# Antibody variants against a bacterial thioredoxin domain

The target is a bacterial protein containing a thioredoxin domain, and the sequence shown may be just one domain of it.

Target sequence: MAFPVLDQFRFHHVLAETPGTALVMFTSEGCGSCGHWKRVLTEYQARHPDLAIFEVDAGHDLALAREFHVFHLPALFLFHNGQFHASVQSEAHLERLRAAIAHALAQPAQEAP

The starting binder was an antibody Fv, made of heavy chain (HC) and light chain (LC) variable domains.

Starting design: VH: EVQLQQSGAELVKAGASVKLSCPASGLTLSGHVMHWVKQRPEQGLEWIGRIDPYDRETKFDPKFQGKATITADTSSNTAYLQLSSLTSEDTAVYYCARQADTSMDYWGQGTTLTVSS VL: DIQMTQSSSSFSVSLGDRVTITCKATEDLSFFLAWYQQKPGSAPRLLISGVTTLQTGVPSRFSGSGSGKDYTLSITSLQTEDVATYYCQQNKKSPLTFGGGTKLEIK

The predicted pose of the binder on its target:
């Protein structure tokens, strides 16, 4: 299953218009763990259908990768009600991801990179 | 601990095919992109191609299209490289490597292939 | 295809030297650049990923830098075990490509 891909031209306005919580995953053609992450996120979204999930191709969209200071993949970022909220660090497991998202949302929004 | 314990040296006649194996331990193959890299004697590294275990998608350097086939068998936790229509230019060491993030962090010890006439 | 050029195929070095190895790409790599060390008879070893990220177990005398098309691997205070061939590699797009290698040789 594929998630909608955002490029530098659509990223900011699509996310600004996305209500609730959105997770953005930066990936690339050669990302070693991104296949496993996509499987985990597919199952996660089935259990949490209110979470919007988007991809950014970091190998194609260098400007976005640079803006978010992405230097390893995958990179995960949360947006909440159209605004950047947090960088997320998690193992690729359903409960670990749920806990990481819940923890991040309980904290004040981080400053956007 | 992660190990990629490649098959032993091969001596094969020109025109034949060979299938090199890369059994993995300490990792589950299906979760990791696997690469094959060629190194001819006293020469640099050449990327052959890779397999993404998520969708079994392969990609190759155009130089190896039609020469190389990359497969993986999740039941044996093994990646394979098959080379066809062997010539002396195929004499080399062949490495398998796991990709982490964007880079190849674990490498097998290499399999030496010698193609004889 | 992205071509990777390492301008020197070899350096003569002395123990304790500061060594700088350069790598040039034909297009902007962003963070999609890695450095590998290879000793004779052995597989390559990943030293640095993402231009600057030192891998676990790699001595801190190694560092990476660069941006755009130009990248550098530095070794401060060269040790005997650092005598090897060093390769840069782009992993931005297929086909993945390596530089030609830079071999360090003791004077």
């Amino acid at each position: 299953m594929a998630f909608p891909v955002l490029d530098q031209f659509r990223f900011h306005h699509v996310l600004a218009e996305t209500p609730g919580t959105a997770l953005v995953m930066f990936t690339s053609e050669g990302c070693g763990s991104c296949g496993h992450w996509k499987r985990v996120l597919t199952e996660y979204q089935a259990r949490h259908p209110d979470l919007a999930i988007f991809e950014v191709d970091a190998g194609h969209d260098l400007a976005l990768a640079r803006e978010f200071h992405v230097f390893h993949l995958p990179a995960l970022f949360l947006f909440h009600n159209g605004q950047f909220h947090a960088s997320v660090q998690s193992e690729a497991h359903l409960e670990r991801l749920r806990a990481a998202i819940a923890h991040a949302l309980a904290q004040p929004a981080q400053e956007a990179p | 601990e992660v190990q990629l314990q490649q098959s032993g040296a091969e001596l094969v006649k020109a025109g034949a095919s060979v299938k090199l194996s890369c059994p993995a331990s300490g990792l589950t193959l299906s979760g990791h992109v696997m690469h094959w890299v060629k190194q001819r004697p006293e020469q640099g590294l050449e990327w052959i191609g890779r397999i993404d275990p998520y969708d079994r998608e392969t990609k190759f350097d155009p130089k190896f299209q039609g020469k190389a086939t990359i497969t993986a068998d999740t039941s044996s936790n093994t990646a394979y490289l098959q080379l066809s229509s062997l010539t002396s230019e195929d004499t080399a060491v062949y490495y398998c490597a796991r990709q982490a993030d964007t880079s190849m962090d674990y490498w097998g010890q290499g399999t030496t292939l010698t193609v004889s006439s | 295809d992205i071509q990777m050029t390492q301008s020197s195929s070899s350096f003569s070095v002395s123990l304790g030297d500061r060594v700088t190895i350069t790598c040039k790409a034909t297009e902007d790599l962003s963070f999609f650049l890695a450095w590998y060390q290879q000793k004779p008879g052995s597989a390559p070893r990943l030293l640095i990923s993402g231009v600057t990220t030192l891998q676990t177990g790699v001595p801190s005398r190694f560092s990476g830098s660069g941006s755009g098309k130009d990248y550098t691997l530095s070794i401060t205070s060269l040790q005997t075990e650092d005598v090897a061939t060093y390769y840069c590699q782009q992993n931005k797009k297929s086909p993945l490509t390596f530089g030609g290698g830079t071999k360090l040789e003791i004077k």

The site comprised the target's S28–G32 loop, the following helix through R39, the A58–R66 stretch and the V70–L73 loop. Numbering is sequential along each chain, with no antibody scheme applied; binder residues are marked HC or LC, and all others are the target's. All structures and binding outcomes here were computed, and none was tested at the bench.

## 1. LC S30G

LC S30, in CDR-L1, rested against target L62. The substitution was predicted to strengthen binding over the start, making this the best design so far. Glycine only grazed L62 and R66, but LC F32 gained contact with L62. Removing the polar side chain may have let that ring settle against the leucine.

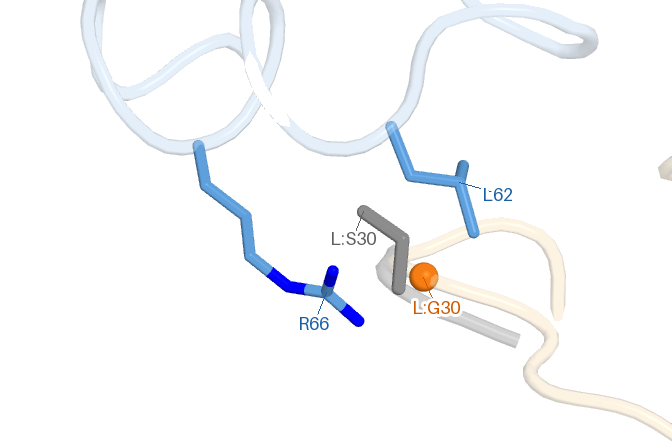
LC S30G beside target L62 and R66, with the old side chain gray, the new one orange and target residues blue. Each close-up shows one of several predicted models, with close polar atoms joined by dashes; the description keeps to bonds found in a majority of the models.

## 2. HC H32Y + LC T53N

HC H32 (CDR-H1) brushed target G32, and LC T53 (CDR-L2) brushed H72. Predicted binding was essentially unchanged, and the pair was dropped. The tyrosine remained peripheral, while the asparagine hydrogen-bonded to the F71 backbone, perhaps gaining little over bonding to water.

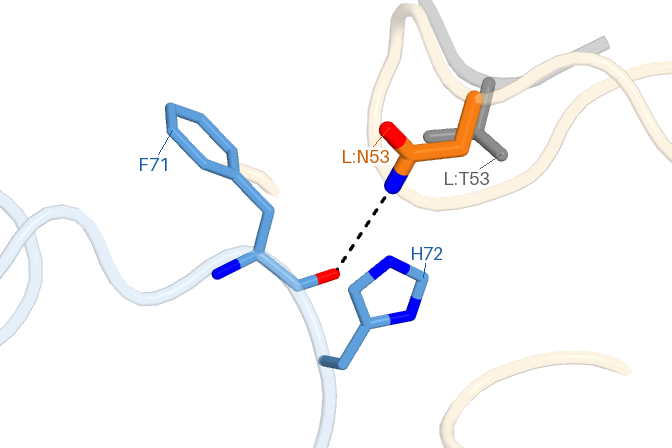
LC T53N with target F71 and H72.

## 3. HC G31N + HC R50Y + HC D101Y + LC L29P

HC D101, in CDR-H3, hydrogen-bonded to target H72 and the backbones of G32 and L73. HC R50 bonded to the E29 backbone, while HC G31 and LC L29 skimmed G32 and L62, respectively. This variant was expected to be a far weaker binder and was discarded. It could not be placed reliably on the target. A bulky ring at HC 101 or a proline in CDR-L1 could each have distorted a binding loop.

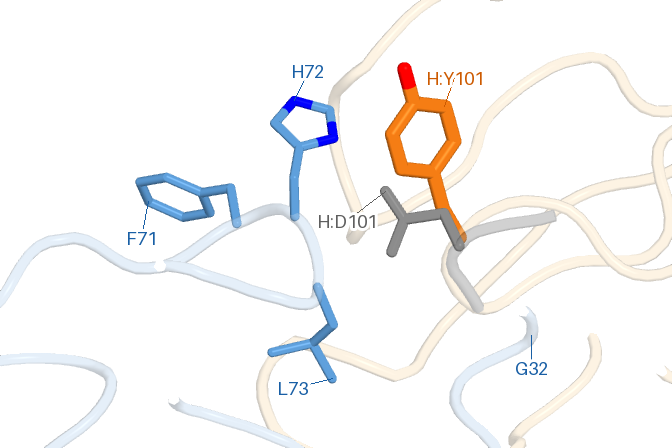
HC D101Y, overlaid on the earlier design's pose, with target G32, F71, H72 and L73.

## 4. HC T102S + LC G30R

HC T102 lay against target L73, and LC G30 sat at the fringe of L62 and R66. Together the substitutions were predicted to weaken binding greatly, so neither was kept. No dependable pose emerged. Serine lacks threonine's methyl group, and arginine would bring bulk and positive charge near R66; either might have been responsible.

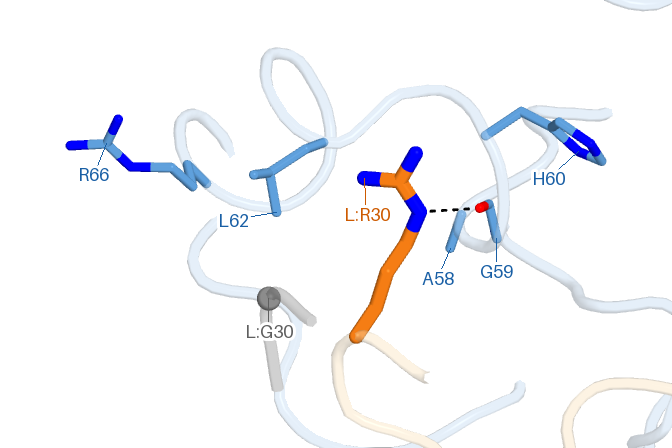
LC G30R with target A58, G59, H60, L62 and R66.

## 5. LC F31Y + LC F32T

LC F31 covered target V70, F71 and L73, while LC F32 spanned S28, A58, G59, L62 and L73. A much weaker binder was expected, and the variant was set aside. Its pose was uncertain. Both substitutions added polarity over a largely nonpolar patch, a plausible but unproven cause.

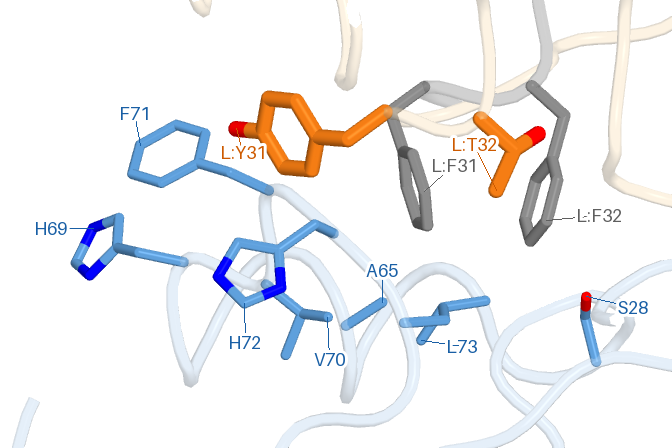
LC F31Y + LC F32T with target S28, A65 and H69–L73.

## 6. HC Y54K + HC D101N + LC D28L + LC L29F

HC Y54 leaned on target G35 and R39, and HC D101 linked G32, H72 and L73. LC D28 formed a salt bridge with R66 and touched L62, which LC L29 only grazed. The set was predicted to weaken binding severely and was rejected, with no trustworthy complex to inspect. It removed two negative charges and put lysine near R39, so electrostatics may have contributed.

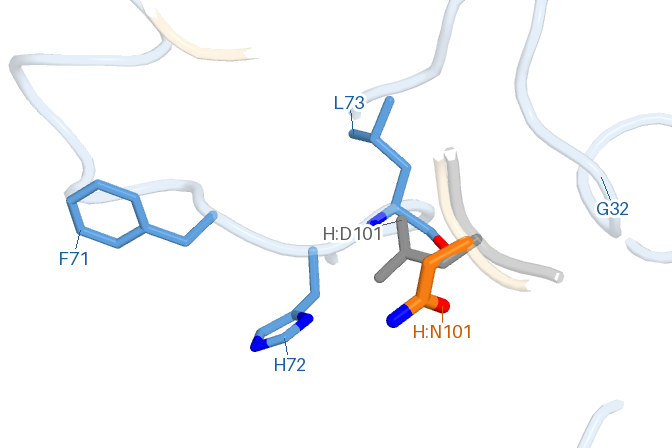
HC D101N, overlaid on the earlier design's pose, with target G32, F71, H72 and L73.

## 7. HC H32Y + HC Q99N

HC H32 lightly touched target G32. HC Q99, in CDR-H3, lay against G32 and hydrogen-bonded to the G30 backbone. This pair was predicted to strengthen binding substantially and became the best design so far.

Asparagine kept glutamine's contacts, and tyrosine brushed S33 as well as G32. HC A100 gained a backbone-to-backbone hydrogen bond with S33, while R39 gained a hydrogen bond from the HC S30 backbone and a salt bridge with HC D52. HC D101 lost its hydrogen bond to H72. The shorter amide may have let the heavy chain sit closer, although neither substitution was tried alone.

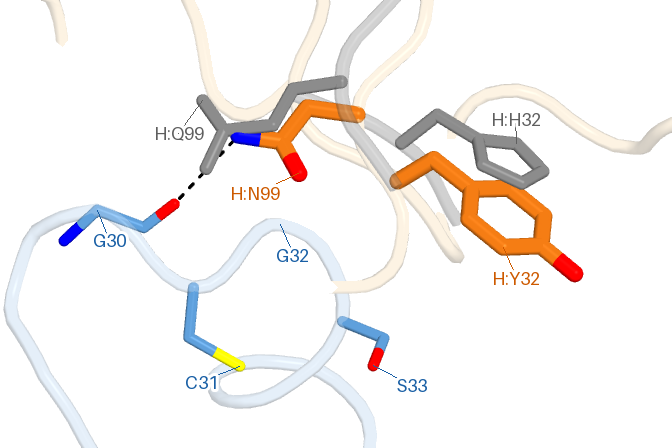
HC Q99N + HC H32Y with target G30, C31, G32 and S33.

## 8. HC D101T + LC F31Y

HC D101 bonded to the target backbone at G32 and L73, and LC F31 contacted A58, V70, F71 and L73. The result was expected to bind far more weakly and went no further. Its placement was unresolved. LC F31Y had now accompanied this outcome twice, suggesting a poorly accommodated hydroxyl, but branching at HC 101 could also explain it.

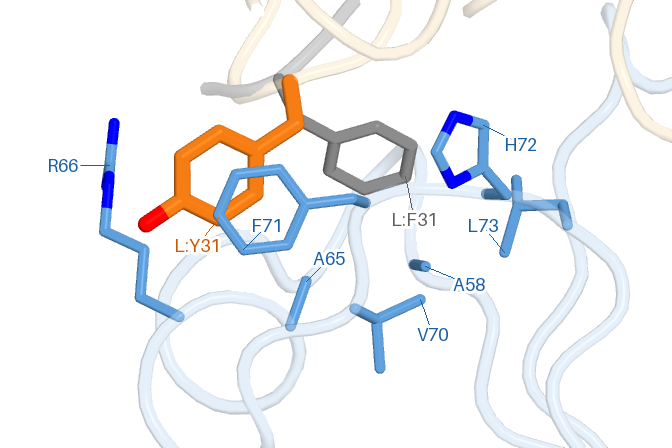
LC F31Y with target A58, A65, R66 and V70–L73.

## 9. HC D52S + LC F32I

HC D52, in CDR-H2, paired with target R39, and LC F32 covered the patch around A58, L62 and L73. Expected binding stayed about level, and the variant was not adopted. Serine made no lasting contact and isoleucine only skimmed S28 and G59, while LC N91 gained a hydrogen bond to the G30 backbone. That may have compensated; evidently neither original side chain was indispensable in the model.

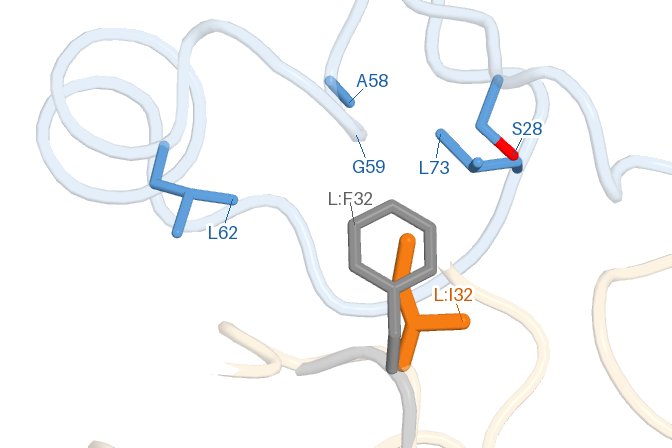
LC F32I with target S28, A58, G59, L62 and L73.

## 10. HC N99D + HC T102N + LC D28Q + LC K93R

HC N99 bonded to the target G30 backbone, HC T102 touched L73, LC D28 paired with R66, and LC K93 grazed E29. These substitutions were predicted to weaken binding sharply and were dropped.

HC D99 bonded to the G32 backbone instead, and HC N102 left L73 for S28, G30 and C31. HC D101 lost its G32 backbone bond, LC Q28 made no salt bridge, and LC R93 stayed marginal. The new polar contacts apparently did not repay the losses.

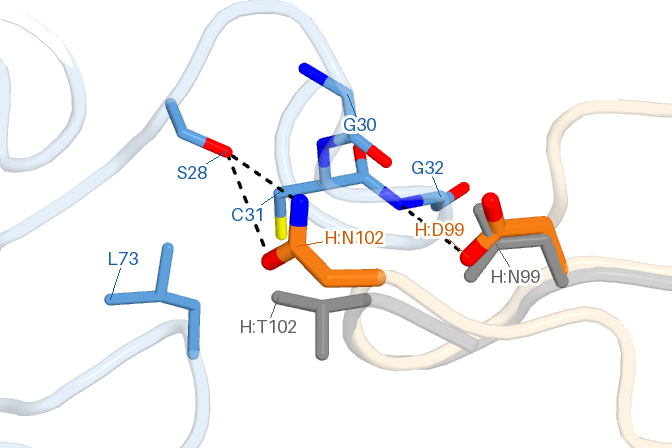
HC T102N + HC N99D with target S28, G30, C31, G32 and L73.

## 11. LC T53N

LC T53 now made slight contact with target F71. On its own, the substitution was predicted to leave binding much as it was, and it was not retained. Asparagine again bonded to the F71 backbone, showing that an extra hydrogen bond need not improve a design.

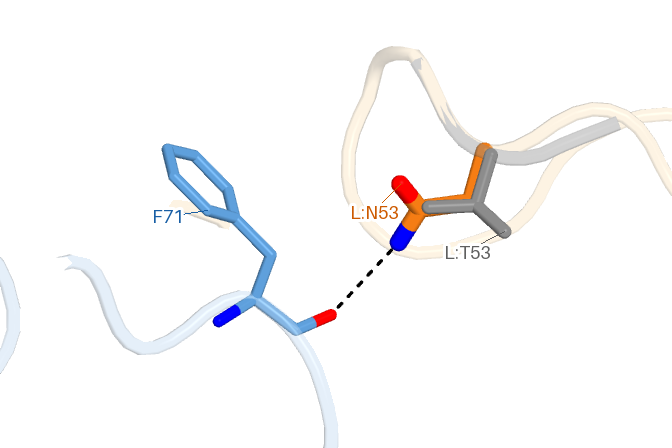
LC T53N with target F71.

## 12. LC G30S + LC G50L

LC G30 lay at the edge of target L62 and R66, and LC G50, in CDR-L2, just reached F71. A far weaker binder was expected, so both glycines stayed. Serine regained L62, and leucine pressed against F71 and H72. However, LC F31 lost F71, and LC D28 lost L62 and its R66 salt bridge. The added bulk probably shifted CDR-L1, with the return to serine likely bearing part of the cost.

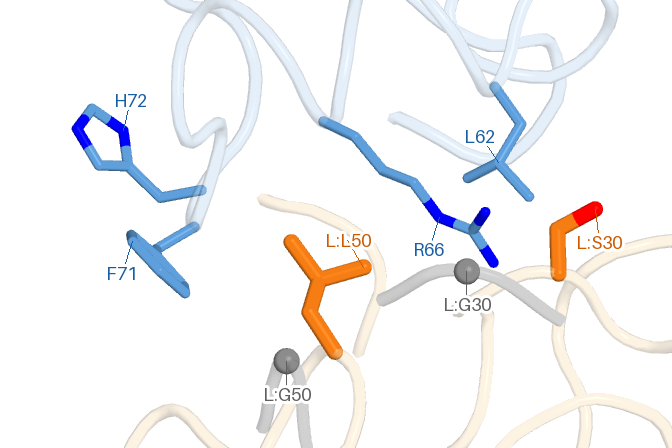
LC G50L + LC G30S with target L62, R66, F71 and H72.

## 13. HC Y32F + HC V33T + LC L29F + LC F32Y

HC Y32 brushed target G32 and S33, and HC V33 touched G32 and bonded to it backbone to backbone. LC L29 grazed L62, while LC F32 covered the A58, L62 and L73 patch. Little change in binding was predicted, and the best design so far stood.

HC T33 preserved the backbone bond, and both new phenylalanines stayed peripheral. LC Y32 kept much of the old packing and bonded to the V70 backbone. Gains may have balanced losses, which included a salt bridge between HC K59 and target E29.

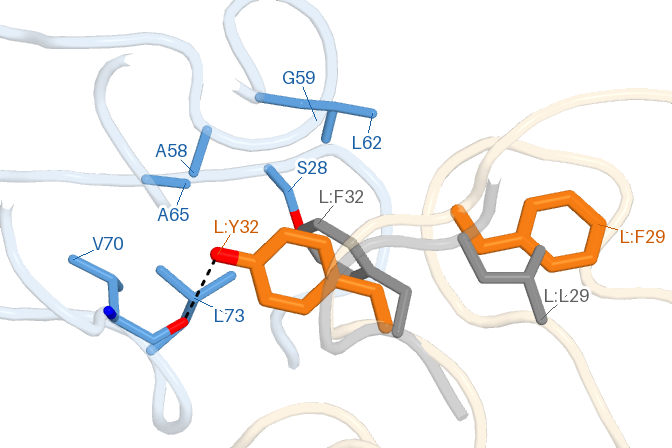
LC F32Y + LC L29F with target S28, A58, G59, L62, A65, V70 and L73.

## 14. HC Y32R + HC D101E + LC G30I + LC F31L

HC Y32 and LC G30 touched the target lightly, near G32 and L62 respectively. HC D101 bridged G32 and L73, and LC F31 lay across A58, V70, F71 and L73. The combination was predicted to weaken binding drastically and was abandoned. No credible pose was found. Glutamate kept the charge at HC 101 but may have been too long, though the other substitutions clouded that inference.

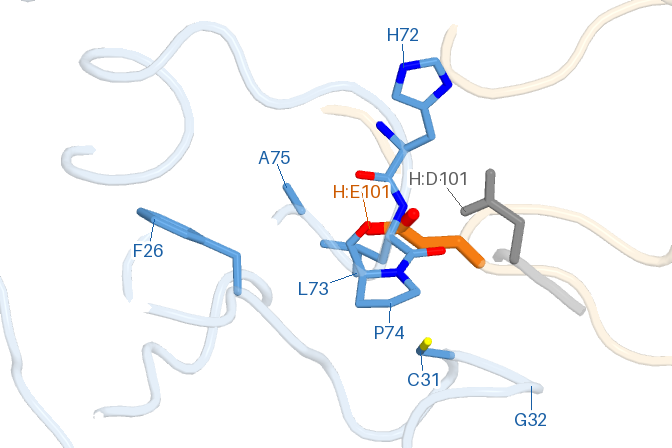
HC D101E, overlaid on the earlier design's pose, with target F26, C31, G32 and H72–A75.

## 15. HC D101W

HC D101 nestled against target H72 and L73, bonding to the backbones of G32 and L73. This single substitution was expected to give a much weaker binder and was not kept. The pose became unreliable, here attributable to HC 101 alone. Every replacement tried there had shared that outcome, suggesting that the spot suits aspartate's particular size and charge.

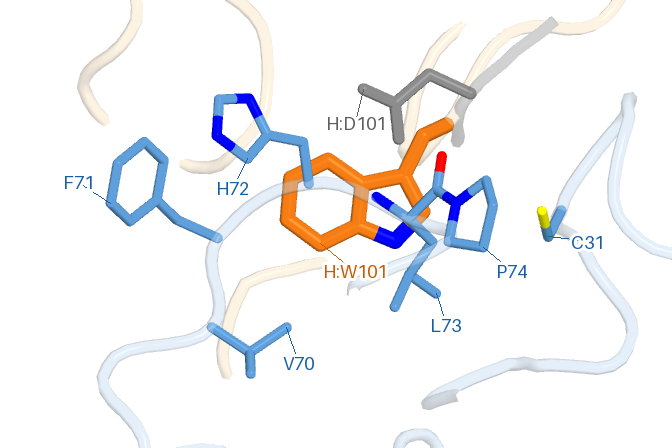
HC D101W, overlaid on the earlier design's pose, with target C31 and V70–P74.

## 16. HC Y54W

HC Y54, in CDR-H2, rested on target R39. The substitution was predicted to make no real difference to binding, so tyrosine remained. Tryptophan kept R39 and also reached G35. Either ring can probably lie against arginine, with little return from extra area.

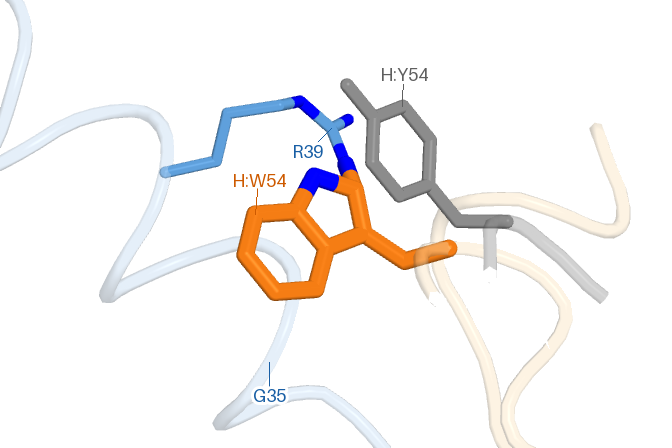
HC Y54W with target G35 and R39.

## 17. HC S30H + HC Y54F + HC A100G + LC L29V

The backbones of HC S30 and HC A100 hydrogen-bonded to target R39 and S33, respectively. HC Y54 touched R39, and LC L29 skimmed L62. Much weaker binding was expected, and the set was discarded.

Phenylalanine and valine kept their predecessors' contacts, but histidine lost the R39 bond, and glycine bonded to G32 in place of S33. LC F31 also lost A58. A more flexible CDR-H3 may have contributed, illustrating how side chains can govern backbone contacts.

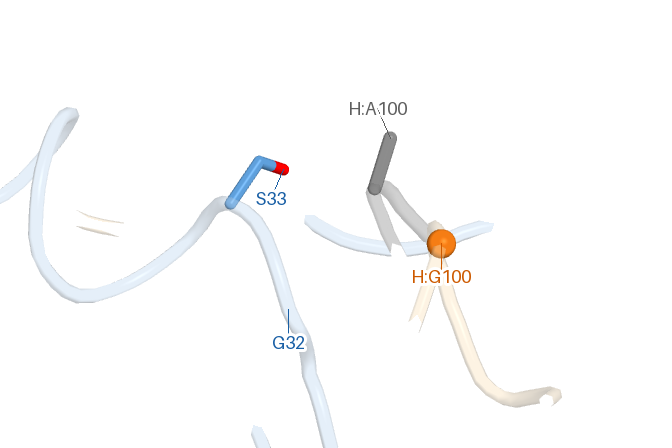
HC A100G with target G32 and S33.

## 18. HC G31R + HC K59N + HC M104F + LC T53Q

HC G31 brushed target G32, S33 and H36, and HC K59 formed a salt bridge with E29. HC M104 had no consistent target contact, and LC T53 grazed F71. The variant was predicted to strengthen binding and became the best design so far.

HC R31 lay against H36 and LC Q53 against F71, while HC N59 and HC F104 made no persistent contact. HC Y32 settled onto S33, and LC F31 reached A65. Fuller packing at the rim may have outweighed the lost salt bridge, but no single substitution could be credited.

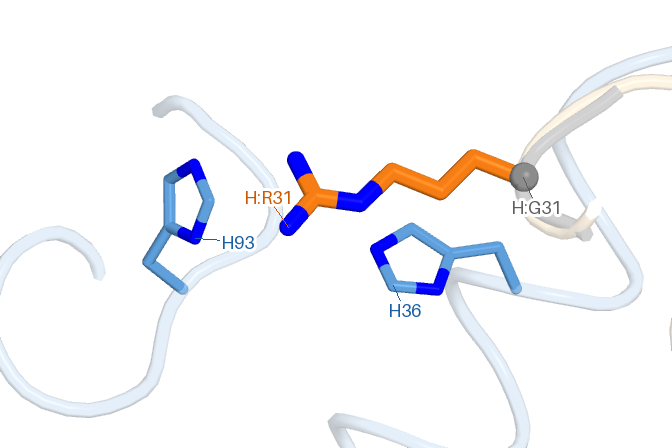
HC G31R with target H36 and H93.

## The final design

Variant 18 was the best overall, with a confidently modelled interface, and was expected to be a far stronger binder than the start. It carried HC G31R + HC H32Y + HC K59N + HC Q99N + HC M104F + LC S30G + LC T53Q.

Final design: VH: EVQLQQSGAELVKAGASVKLSCPASGLTLSRYVMHWVKQRPEQGLEWIGRIDPYDRETNFDPKFQGKATITADTSSNTAYLQLSSLTSEDTAVYYCARNADTSFDYWGQGTTLTVSS VL: DIQMTQSSSSFSVSLGDRVTITCKATEDLGFFLAWYQQKPGSAPRLLISGVTQLQTGVPSRFSGSGSGKDYTLSITSLQTEDVATYYCQQNKKSPLTFGGGTKLEIK

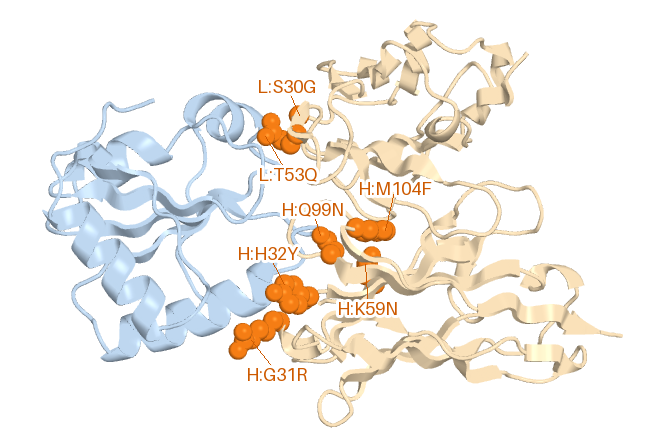
The final complex, with the target pale blue, the binder pale orange and side chains that differ from the start as orange spheres.

## What this target wants

The predictions favor a compact CDR-H3 hydrogen-bonded to the target backbone at G30, G32, S33 and L73. Aspartate at HC 101 had the strongest support, alongside asparagine at HC 99, alanine at HC 100 and threonine at HC 102.

They also favor phenylalanine at LC 31 over target V70, F71 and L73, glycine at LC 30 and probably LC 50, and aspartate at LC 28 facing R66. LC 32 was more tolerant, accepting isoleucine or tyrosine in combination with other substitutions. Target R39 suited an aromatic ring at HC 54, and longer side chains at HC 31 and LC 53 could reach H36 and F71.

The predictions argue against replacing HC D101, crowding CDR-L1, or disturbing the CDR-H3 backbone bonds to gain contacts elsewhere. Most of these preferences came from combined substitutions, so the individual assignments remain inferences.